# Nanobody binder to a MazG-like family protein

The target is a MazG-like family protein from Clostridium; the sequence may be one domain of it.

Target sequence: MENNQDLKIMVDDIEMLLDGILLSGVSVTLGGTLREVNRLAVSCDKFGLKEGASMLFKLEEALKMKRHSLNFDLDEVVKILAVLGSYVSLIKDKMKKL

Starting nanobody, numbered straight along the chain: QVQLQESGGGLVQAGGSLRLSCAGSGRTIPNFFVAWFRQAPGKEREFVSSIMWNGGRIVYRDSVKGRFTIARDNAANAVYLQMNSLKPEDTAVYYCAALDIEIFRLYWGQGTQVTVSS

Computed backbone of the complex, before any changes:
């Protein structure tokens, strides 16, 4: 039996992460946020959610640029957050039909 | 290509209300993701609220929850931010941003000033 509880937890964790980054004004301060982005990207990949994993890895890279205070692109981060938010909503809708 | 136009800003006393509008100039506003940001003098631009096209997912900054409401009016090709119970801390230039998903471009308006006096 597939572990739908673990998938639900991961998807909820991703949604909380995206909201948290957006609400912080994309003022990512800590390696904890980057570690969580990476953890969820890897988890997405393990669940076979390859597009989600790819977007989360891109988000990690974009946020690393802010941490280094060079060439940070707010527009890029906001765009990735929006697309990931839509992706998470799609996954949650499919999970409801199961 | 679209230009976003904010309107509805102004001077209001604390406890008052304003309604901001974000509309496209001569074209349909990209509506995949529309958000309001604000920037007070000497501070970084901060997120206020957003609305997604699919399922209407709405996010609010904690400090505005229960006071601000974001809504889409597709017939008017606009997104609104209803701001109630305004506080001096809400004083800022308010910007709308809209994502055109087809070309992956985020558009910003020029901003509208909101000033809340004690």
């Amino acid at each position: 039996m597939e572990n739908n509880q673990d998938l639900k937890i991961m998807v909820d964790d991703i949604e909380m992460l995206l909201d948290g980054i957006l609400l912080s004004g994309v003022s990512v301060t800590l390696g904890g946020t980057l570690r969580e982005v990476n953890r969820l990207a890897v988890s997405c990949d393990k669940f076979g959610l390859k597009e989600g994993a790819s977007m989360l890895f891109k988000l990690e890279e974009a946020l690393k640029m802010k941490r280094h205070s060079l060439n940070f692109d707010l527009d890029e981060v906001v765009k990735i957050l929006a697309v990931l938010g839509s992706y998470v909503s799609l996954i949650k809708d499919k999970m409801k039909k199961l | 290509q679209v230009q976003l136009q904010e309107s509805g800003g102004g001077l209001v006393q604390a406890g008052g209300s304003l309604r901001l509008s974000c509309a496209g100039s001569g074209r349909t506003i990209p509506n995949f993701f529309v958000a309001w940001f604000r920037q007070a003098p000497g501070k970084e631009r901060e997120f206020v609220s957003s609305i997604m096209w699919n399922g209407g997912r709405i996010v609010y900054r904690d400090s505005v929850k229960g006071r601000f409401t974001i809504a889409r009016d597709n017939a008017a090709n606009a997104v609104y931010l209803q701001m109630n119970s305004l506080k001096p801390e809400d004083t800022a230039v308010y910007y709308c941003a809209a994502l055109d998903i087809e070309i992956f471009r985020l558009y910003w308006g020029q901003g509208t000033q909101v000033t809340v006096s004690s």

Everything below is computed, structures and outcomes alike: designs were compared through modelled complexes and how good their interfaces looked, not through binding measurements.

## L99V

The template for this step was the starting nanobody. The change replaced L99, in CDR3, with valine. The leucine lay against the target's K79.

Swapping in L99V gave a binder that was predicted to be stronger. V99 kept the contact with K79 and added the target's A82. Elsewhere, the binder's M52 gained G85 and I101 gained A82 and V83, while F32 in CDR1 let go of A82, V83 and S86. Valine is the smaller side chain, which may have let this part of the interface fit together better. V99 went into the template.

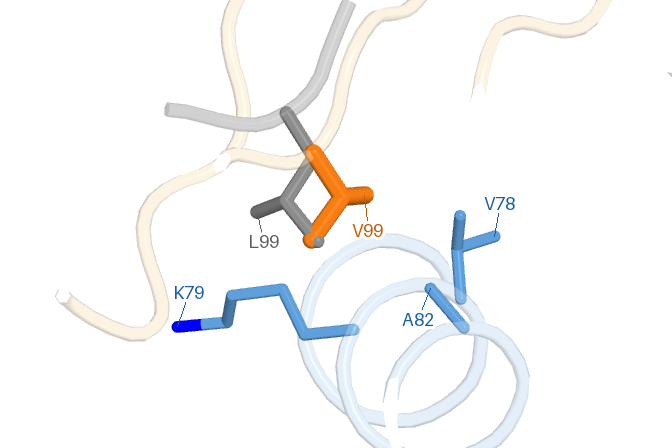
L99V in close-up, with the old side chain in gray, the new one in orange and the target's V78, K79 and A82 in blue. Only one of the repeated predictions is pictured each time, with dashes for its possible hydrogen bonds; the text goes by what most predictions agree on, which may be fewer bonds.

## W53P, G55P, I101V

This step made two changes in CDR2 and one in CDR3. Neither W53 nor G55 had a steady contact with the target. I101 sat against the target's A82, V83 and S86.

Taken together, the three changes were a predicted upgrade to binding. V101 held the same three target residues as the isoleucine had. P53 still had no steady contact, and P55 only grazed the target's S89. The contacts hardly explain the gain; proline restricts a backbone, so a stiffer CDR2 loop is one possible reason. The step could not say which change mattered. All three were carried forward.

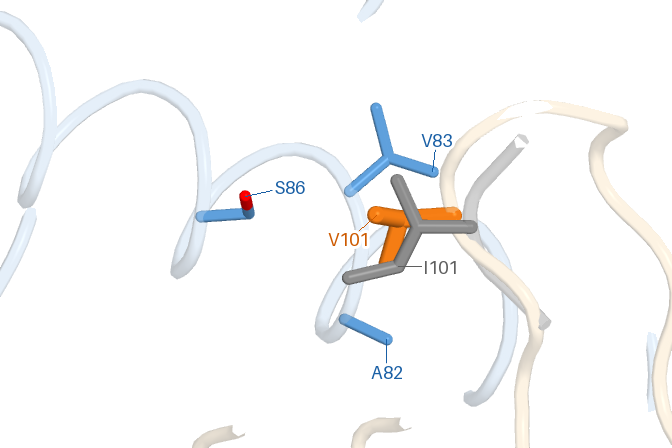
I101V in close-up, with the target's A82, V83 and S86.

## R57L, V101Q, F104L

Here one CDR2 residue and two CDR3 residues changed. R57 formed salt bridges with the target's E15 and D19 and also lay along E15. V101 touched A82, V83 and S86. F104 had the widest reach of the three, contacting M55, E76, K79, I80 and V83.

The modelled grip of this triple variant on the target loosened greatly. L57 kept only a light touch on E15, and both salt bridges were gone. Q101 stayed near A82 and V83 and made hydrogen bonds to A82's backbone and to S86. L104 was reduced to faint contact with K79 and V83. The binder's V59 gained L22, a small return. Losing a positive charge that faced two acids probably contributed, but the three changes cannot be separated. The template stayed as it was.

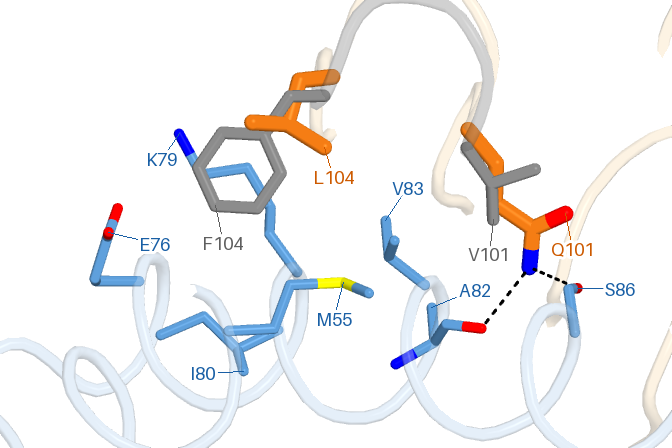
V101Q and F104L in close-up, with the target's M55, E76, K79, I80, A82, V83 and S86.

## R105S

R105, in CDR3, became serine. The arginine had only a slight contact with the target's K79.

Of the template and the R105S variant, neither was predicted to be the better binder. S105 brushed K79 just as lightly. A long charged side chain and a short neutral one gave the same result, which suggests that the arginine had been contributing little. The template was not changed.

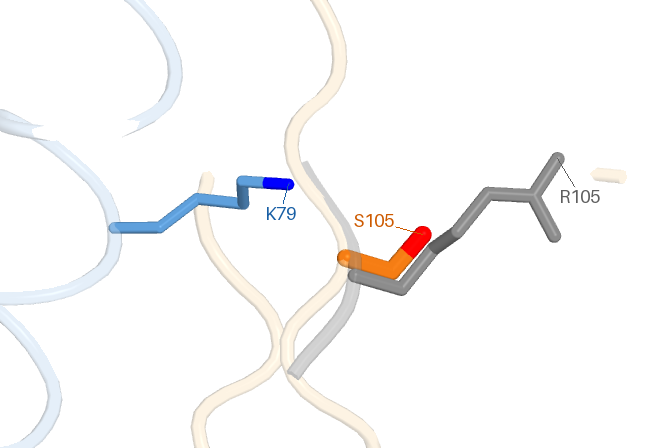
R105S in close-up, with the target's K79.

## F104Y

This step put tyrosine in place of F104 in CDR3. The phenylalanine contacted the target's M55, E76, K79, I80 and V83.

On F104Y: predicted affinity for the target stayed about as it was. Y104 still lay against E76, K79 and V83 and gained a hydrogen bond to E76, but it gave up M55 and I80. Tyrosine keeps the aromatic ring, and its new hydrogen bond may have offset the lost contacts. F104 stayed in the template.

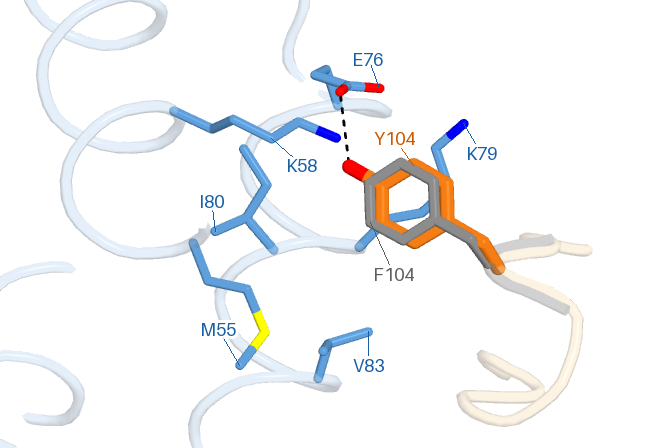
F104Y in close-up, with the target's M55, K58, E76, K79, I80 and V83.

## V101I

V101, in CDR3, went back to the isoleucine of the starting design, this time as a single change. The valine rested on the target's A82, V83 and S86.

The V101I change was predicted to be neutral for binding. I101 contacted the same three target residues. Both side chains are branched and greasy, so the site probably accepts either. This also suggests that the gain from the earlier W53P, G55P, I101V step came mostly from one or both prolines. V101 was kept.

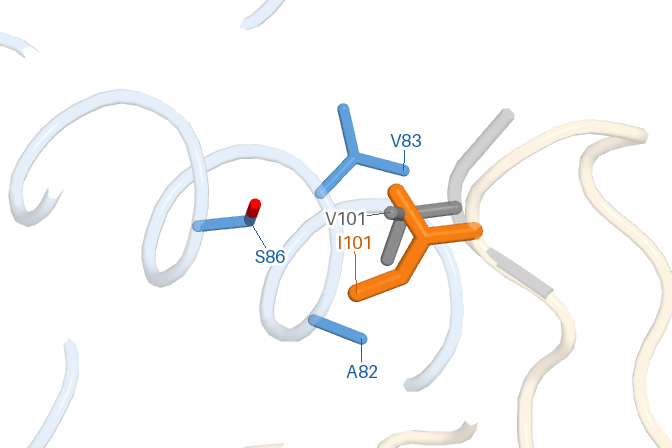
V101I in close-up, with the target's A82, V83 and S86.

## M52W, I103A

M52, in CDR2, became tryptophan, and I103, in CDR3, became alanine. The methionine touched the target's G85 and S86. The isoleucine had no steady contact.

With both changes in, the binder was predicted to be stronger. W52 kept G85 and S86, added A82, and made a hydrogen bond to A82's backbone. A103, like the residue before it, touched nothing steadily. Tryptophan's large ring system, which can also hydrogen-bond, is a likely source of the gain, though I103A was never tested apart from it. Both changes entered the template.

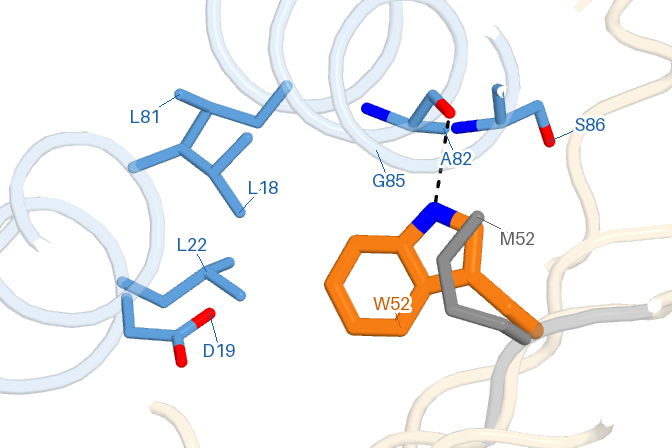
M52W in close-up, with the target's L18, D19, L22, L81, A82, G85 and S86.

## R105K

R105 was changed again, now to lysine. In the template the arginine still made only passing contact with the target's K79.

R105K can be thought of as a neutral change for predicted binding. K105 met K79 as lightly as before. Away from the site, the binder's E44 formed a salt bridge with the target's K66, with no visible benefit. Arginine and lysine carry the same charge, so little difference would be expected at so loose a contact. R105 remained.

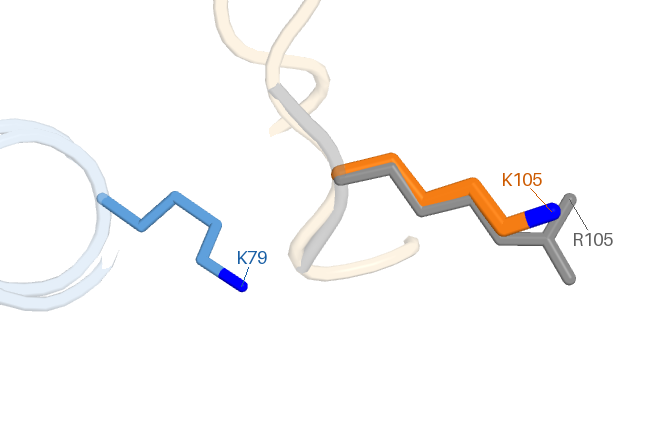
R105K in close-up, with the target's K79.

## P53R, L106A

This step changed P53 in CDR2 to arginine and L106 in CDR3 to alanine. P53 now lightly touched the target's S86. L106 lay against D75, V78 and K79.

The double variant's predicted grip on the target loosened. A106 reached only K79, and R53 had no steady contact. W52 lost its hydrogen bond to A82 and its contact with S86, and R57 lost its packing against E15. F32 moved onto G85, S86 and S89 without making up the difference. Alanine is much smaller than leucine, so lost greasy contact at 106 is a plausible cause, but P53R may share the blame. The template kept P53 and L106.

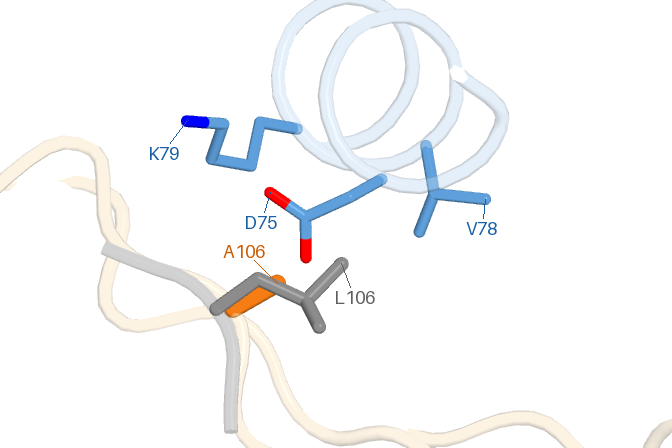
L106A in close-up, with the target's D75, V78 and K79.

## P53A, V99F

P53 was changed to alanine and V99, in CDR3, to phenylalanine. The proline had its slight contact with the target's S86, and the valine touched K79 and A82.

Of the two, the template was predicted to be the better binder, by a wide margin. F99 held A82 and gained V83 but left K79, and A53 touched nothing steadily. W52 again lost A82's backbone and S86, and R57 its packing on E15. F32 gained G85 and S86, and F33 gained L22. Phenylalanine may be too bulky for position 99, although P53A came with it. Neither change was kept.

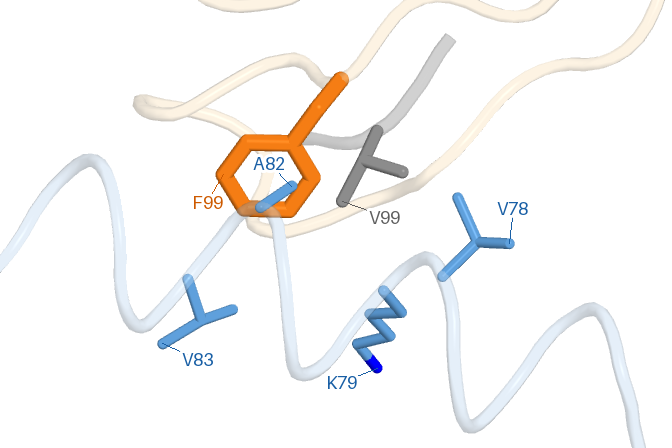
V99F in close-up, with the target's V78, K79, A82 and V83.

## F33M, W52G, R105W

One residue changed in each CDR. F33 lay on the target's A82. W52 contacted A82, G85 and S86 and hydrogen-bonded to A82's backbone. R105 touched K79 only lightly.

On this triple variant: predicted affinity for the target weakened. M33 stayed on A82 and W105 still only skimmed K79, but G52 had no steady contact at all. Glycine has no side chain to replace what tryptophan had offered, which is the clearest loss here. The shares of the other two changes remain unknown. The template was left alone.

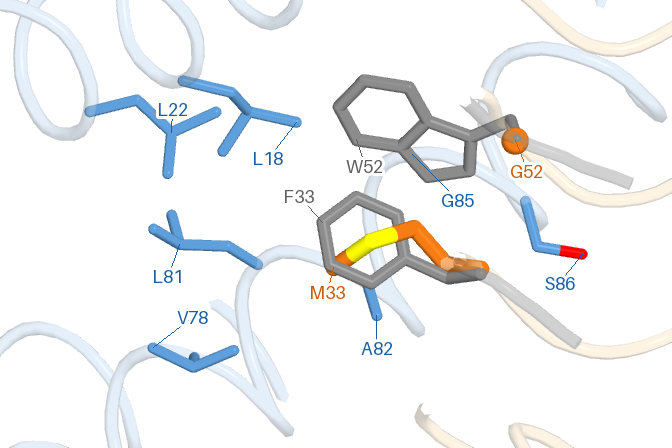
W52G and F33M in close-up, with the target's L18, L22, V78, L81, A82, G85 and S86.

## V99Q

V99 was changed to glutamine, with nothing else altered. The valine contacted the target's K79 and A82.

The V99Q change was predicted to hurt binding. Q99 stayed against K79 and made a hydrogen bond to its backbone, but lost A82. A polar side chain is probably a poor match for the greasy contact with alanine, and the new hydrogen bond did not compensate. V99 stayed.

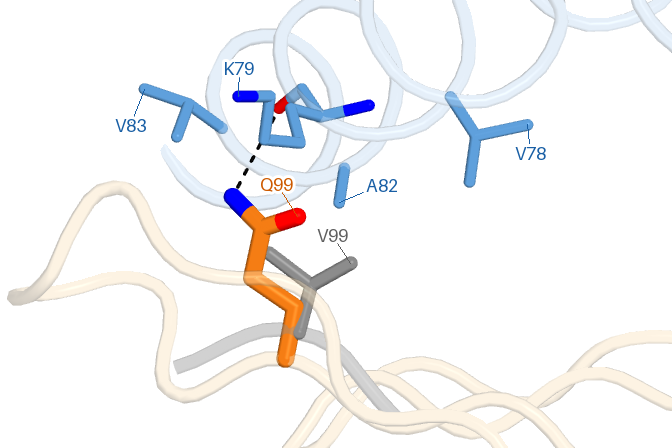
V99Q in close-up, with the target's V78, K79, A82 and V83.

## V99Y

The same valine, with its contacts to the target's K79 and A82, was next changed to tyrosine, again alone.

Swapping in V99Y gave a binder predicted to be far weaker. Y99 actually touched more of the target, adding V83 to K79 and A82. Around it, however, W52 lost its hydrogen bond to A82 and its contact with S86, and V101 came away from A82. The larger side chain seems to have gained its own contacts at its neighbours' expense. The template still carried V99.

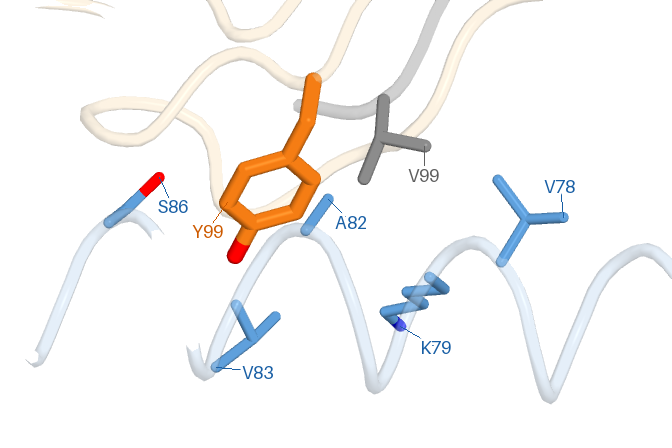
V99Y in close-up, with the target's V78, K79, A82, V83 and S86.

## W52L, V59R, F104M

This step changed W52 and V59 in CDR2 and F104 in CDR3. W52 held the target's A82, G85 and S86, with its hydrogen bond to A82's backbone. V59 lay on L23. F104 touched M55, E76, K79, I80 and V83.

Together these changes were a predicted downgrade to binding. L52 kept only G85. R59 swapped L23 for a salt bridge with D19, while R57 now had the target's like-charged K92 close by. M104 kept everything except E76. L106 lost V78, W108 lost D75, and E44 paired with K66. The smaller, non-aromatic L52 may explain part of the drop, but no single change can be blamed. None was carried forward.

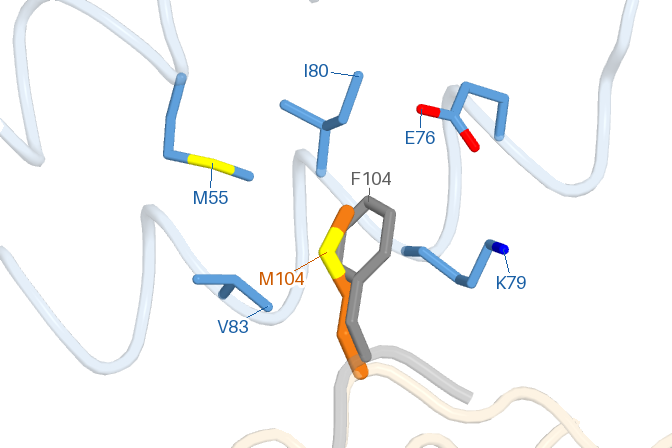
F104M in close-up, with the target's M55, E76, K79, I80 and V83.

## F33L

F33, in CDR1, became leucine as a single change. The phenylalanine rested on the target's A82.

The F33L variant's predicted grip on the target loosened greatly. L33 still touched A82, so its own contacts do not explain the size of the drop. W52 lost its hydrogen bond to A82 and its contact with S86, and a salt bridge between E44 and the target's K66 did not rescue the design. Leucine lacks the aromatic ring, which may be needed to support the surrounding interface. F33 was retained.

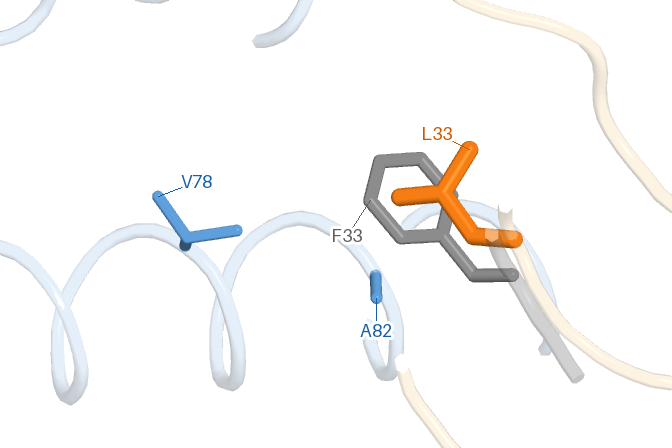
F33L in close-up, with the target's V78 and A82.

## P53T, R57I, V101S

Two CDR2 residues and one CDR3 residue changed. P53 lightly touched the target's S86. R57 formed salt bridges with E15 and D19 and lay against E15. V101 contacted A82, V83 and S86.

Of the two, the template was predicted to be much the better binder. I57 lost both acids and only skimmed G85 and S89. S101 and T53 had no steady contact. F47 lost L23; F32 gained S86, P55 gained S89, and E44 paired with K66. Isoleucine cannot form salt bridges, so the loss at 57 probably mattered, alongside whatever the other changes cost. The template stood.

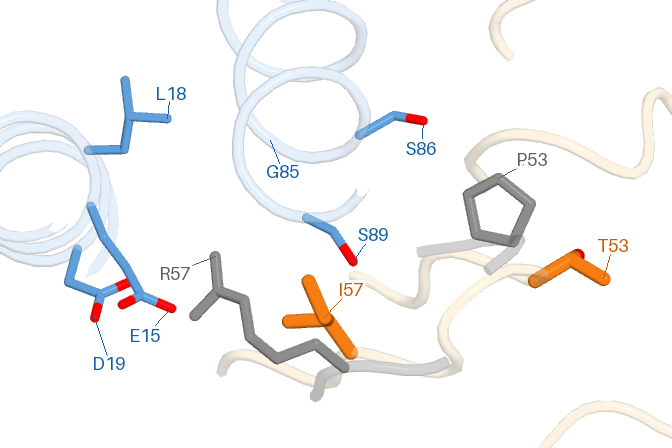
R57I and P53T in close-up, with the target's E15, L18, D19, G85, S86 and S89.

## Final design

The best design overall was the template reached with M52W, I103A. It carries W52, P53, P55, V99, V101 and A103, and was predicted to bind far better than the starting nanobody.

Final nanobody: QVQLQESGGGLVQAGGSLRLSCAGSGRTIPNFFVAWFRQAPGKEREFVSSIWPNPGRIVYRDSVKGRFTIARDNAANAVYLQMNSLKPEDTAVYYCAAVDVEAFRLYWGQGTQVTVSS

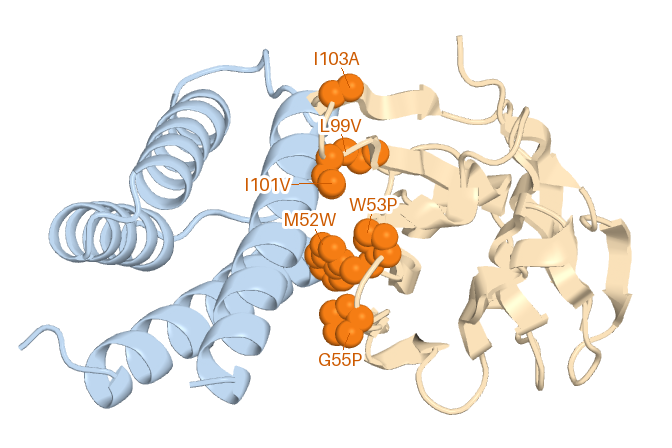
The whole final complex, with the target in pale blue, the binder in pale orange and the side chains that differ from the start as orange spheres.

## What this target wants from a binder

The predictions favor a mostly greasy surface against the target's helices, with a positive charge at one edge.

At 99, keep a small, greasy side chain: valine was favored over leucine, and glutamine and tyrosine both lost ground alone. Phenylalanine also fared badly, though alongside P53A. At 101, valine and isoleucine were equivalent; polar replacements appeared only in poor combinations.

F33 should stay aromatic, since leucine alone was costly. At 104, phenylalanine and tyrosine did equally well, while leucine and methionine appeared only in weaker combinations. Tryptophan looks best at 52, with the caution that all its tests included other changes.

Keep R57 opposite the target's E15 and D19; both greasy replacements came in much weaker combinations. L106 probably needs its bulk, and P53 is worth keeping, but neither was tested alone. Position 105 is more forgiving: serine, lysine and arginine were predicted to do about equally well.

Avoid judging a change by its own contacts alone. Y99 gained contacts while W52 and V101 lost theirs, and a salt bridge from E44 to the target's K66 never came with a predicted gain.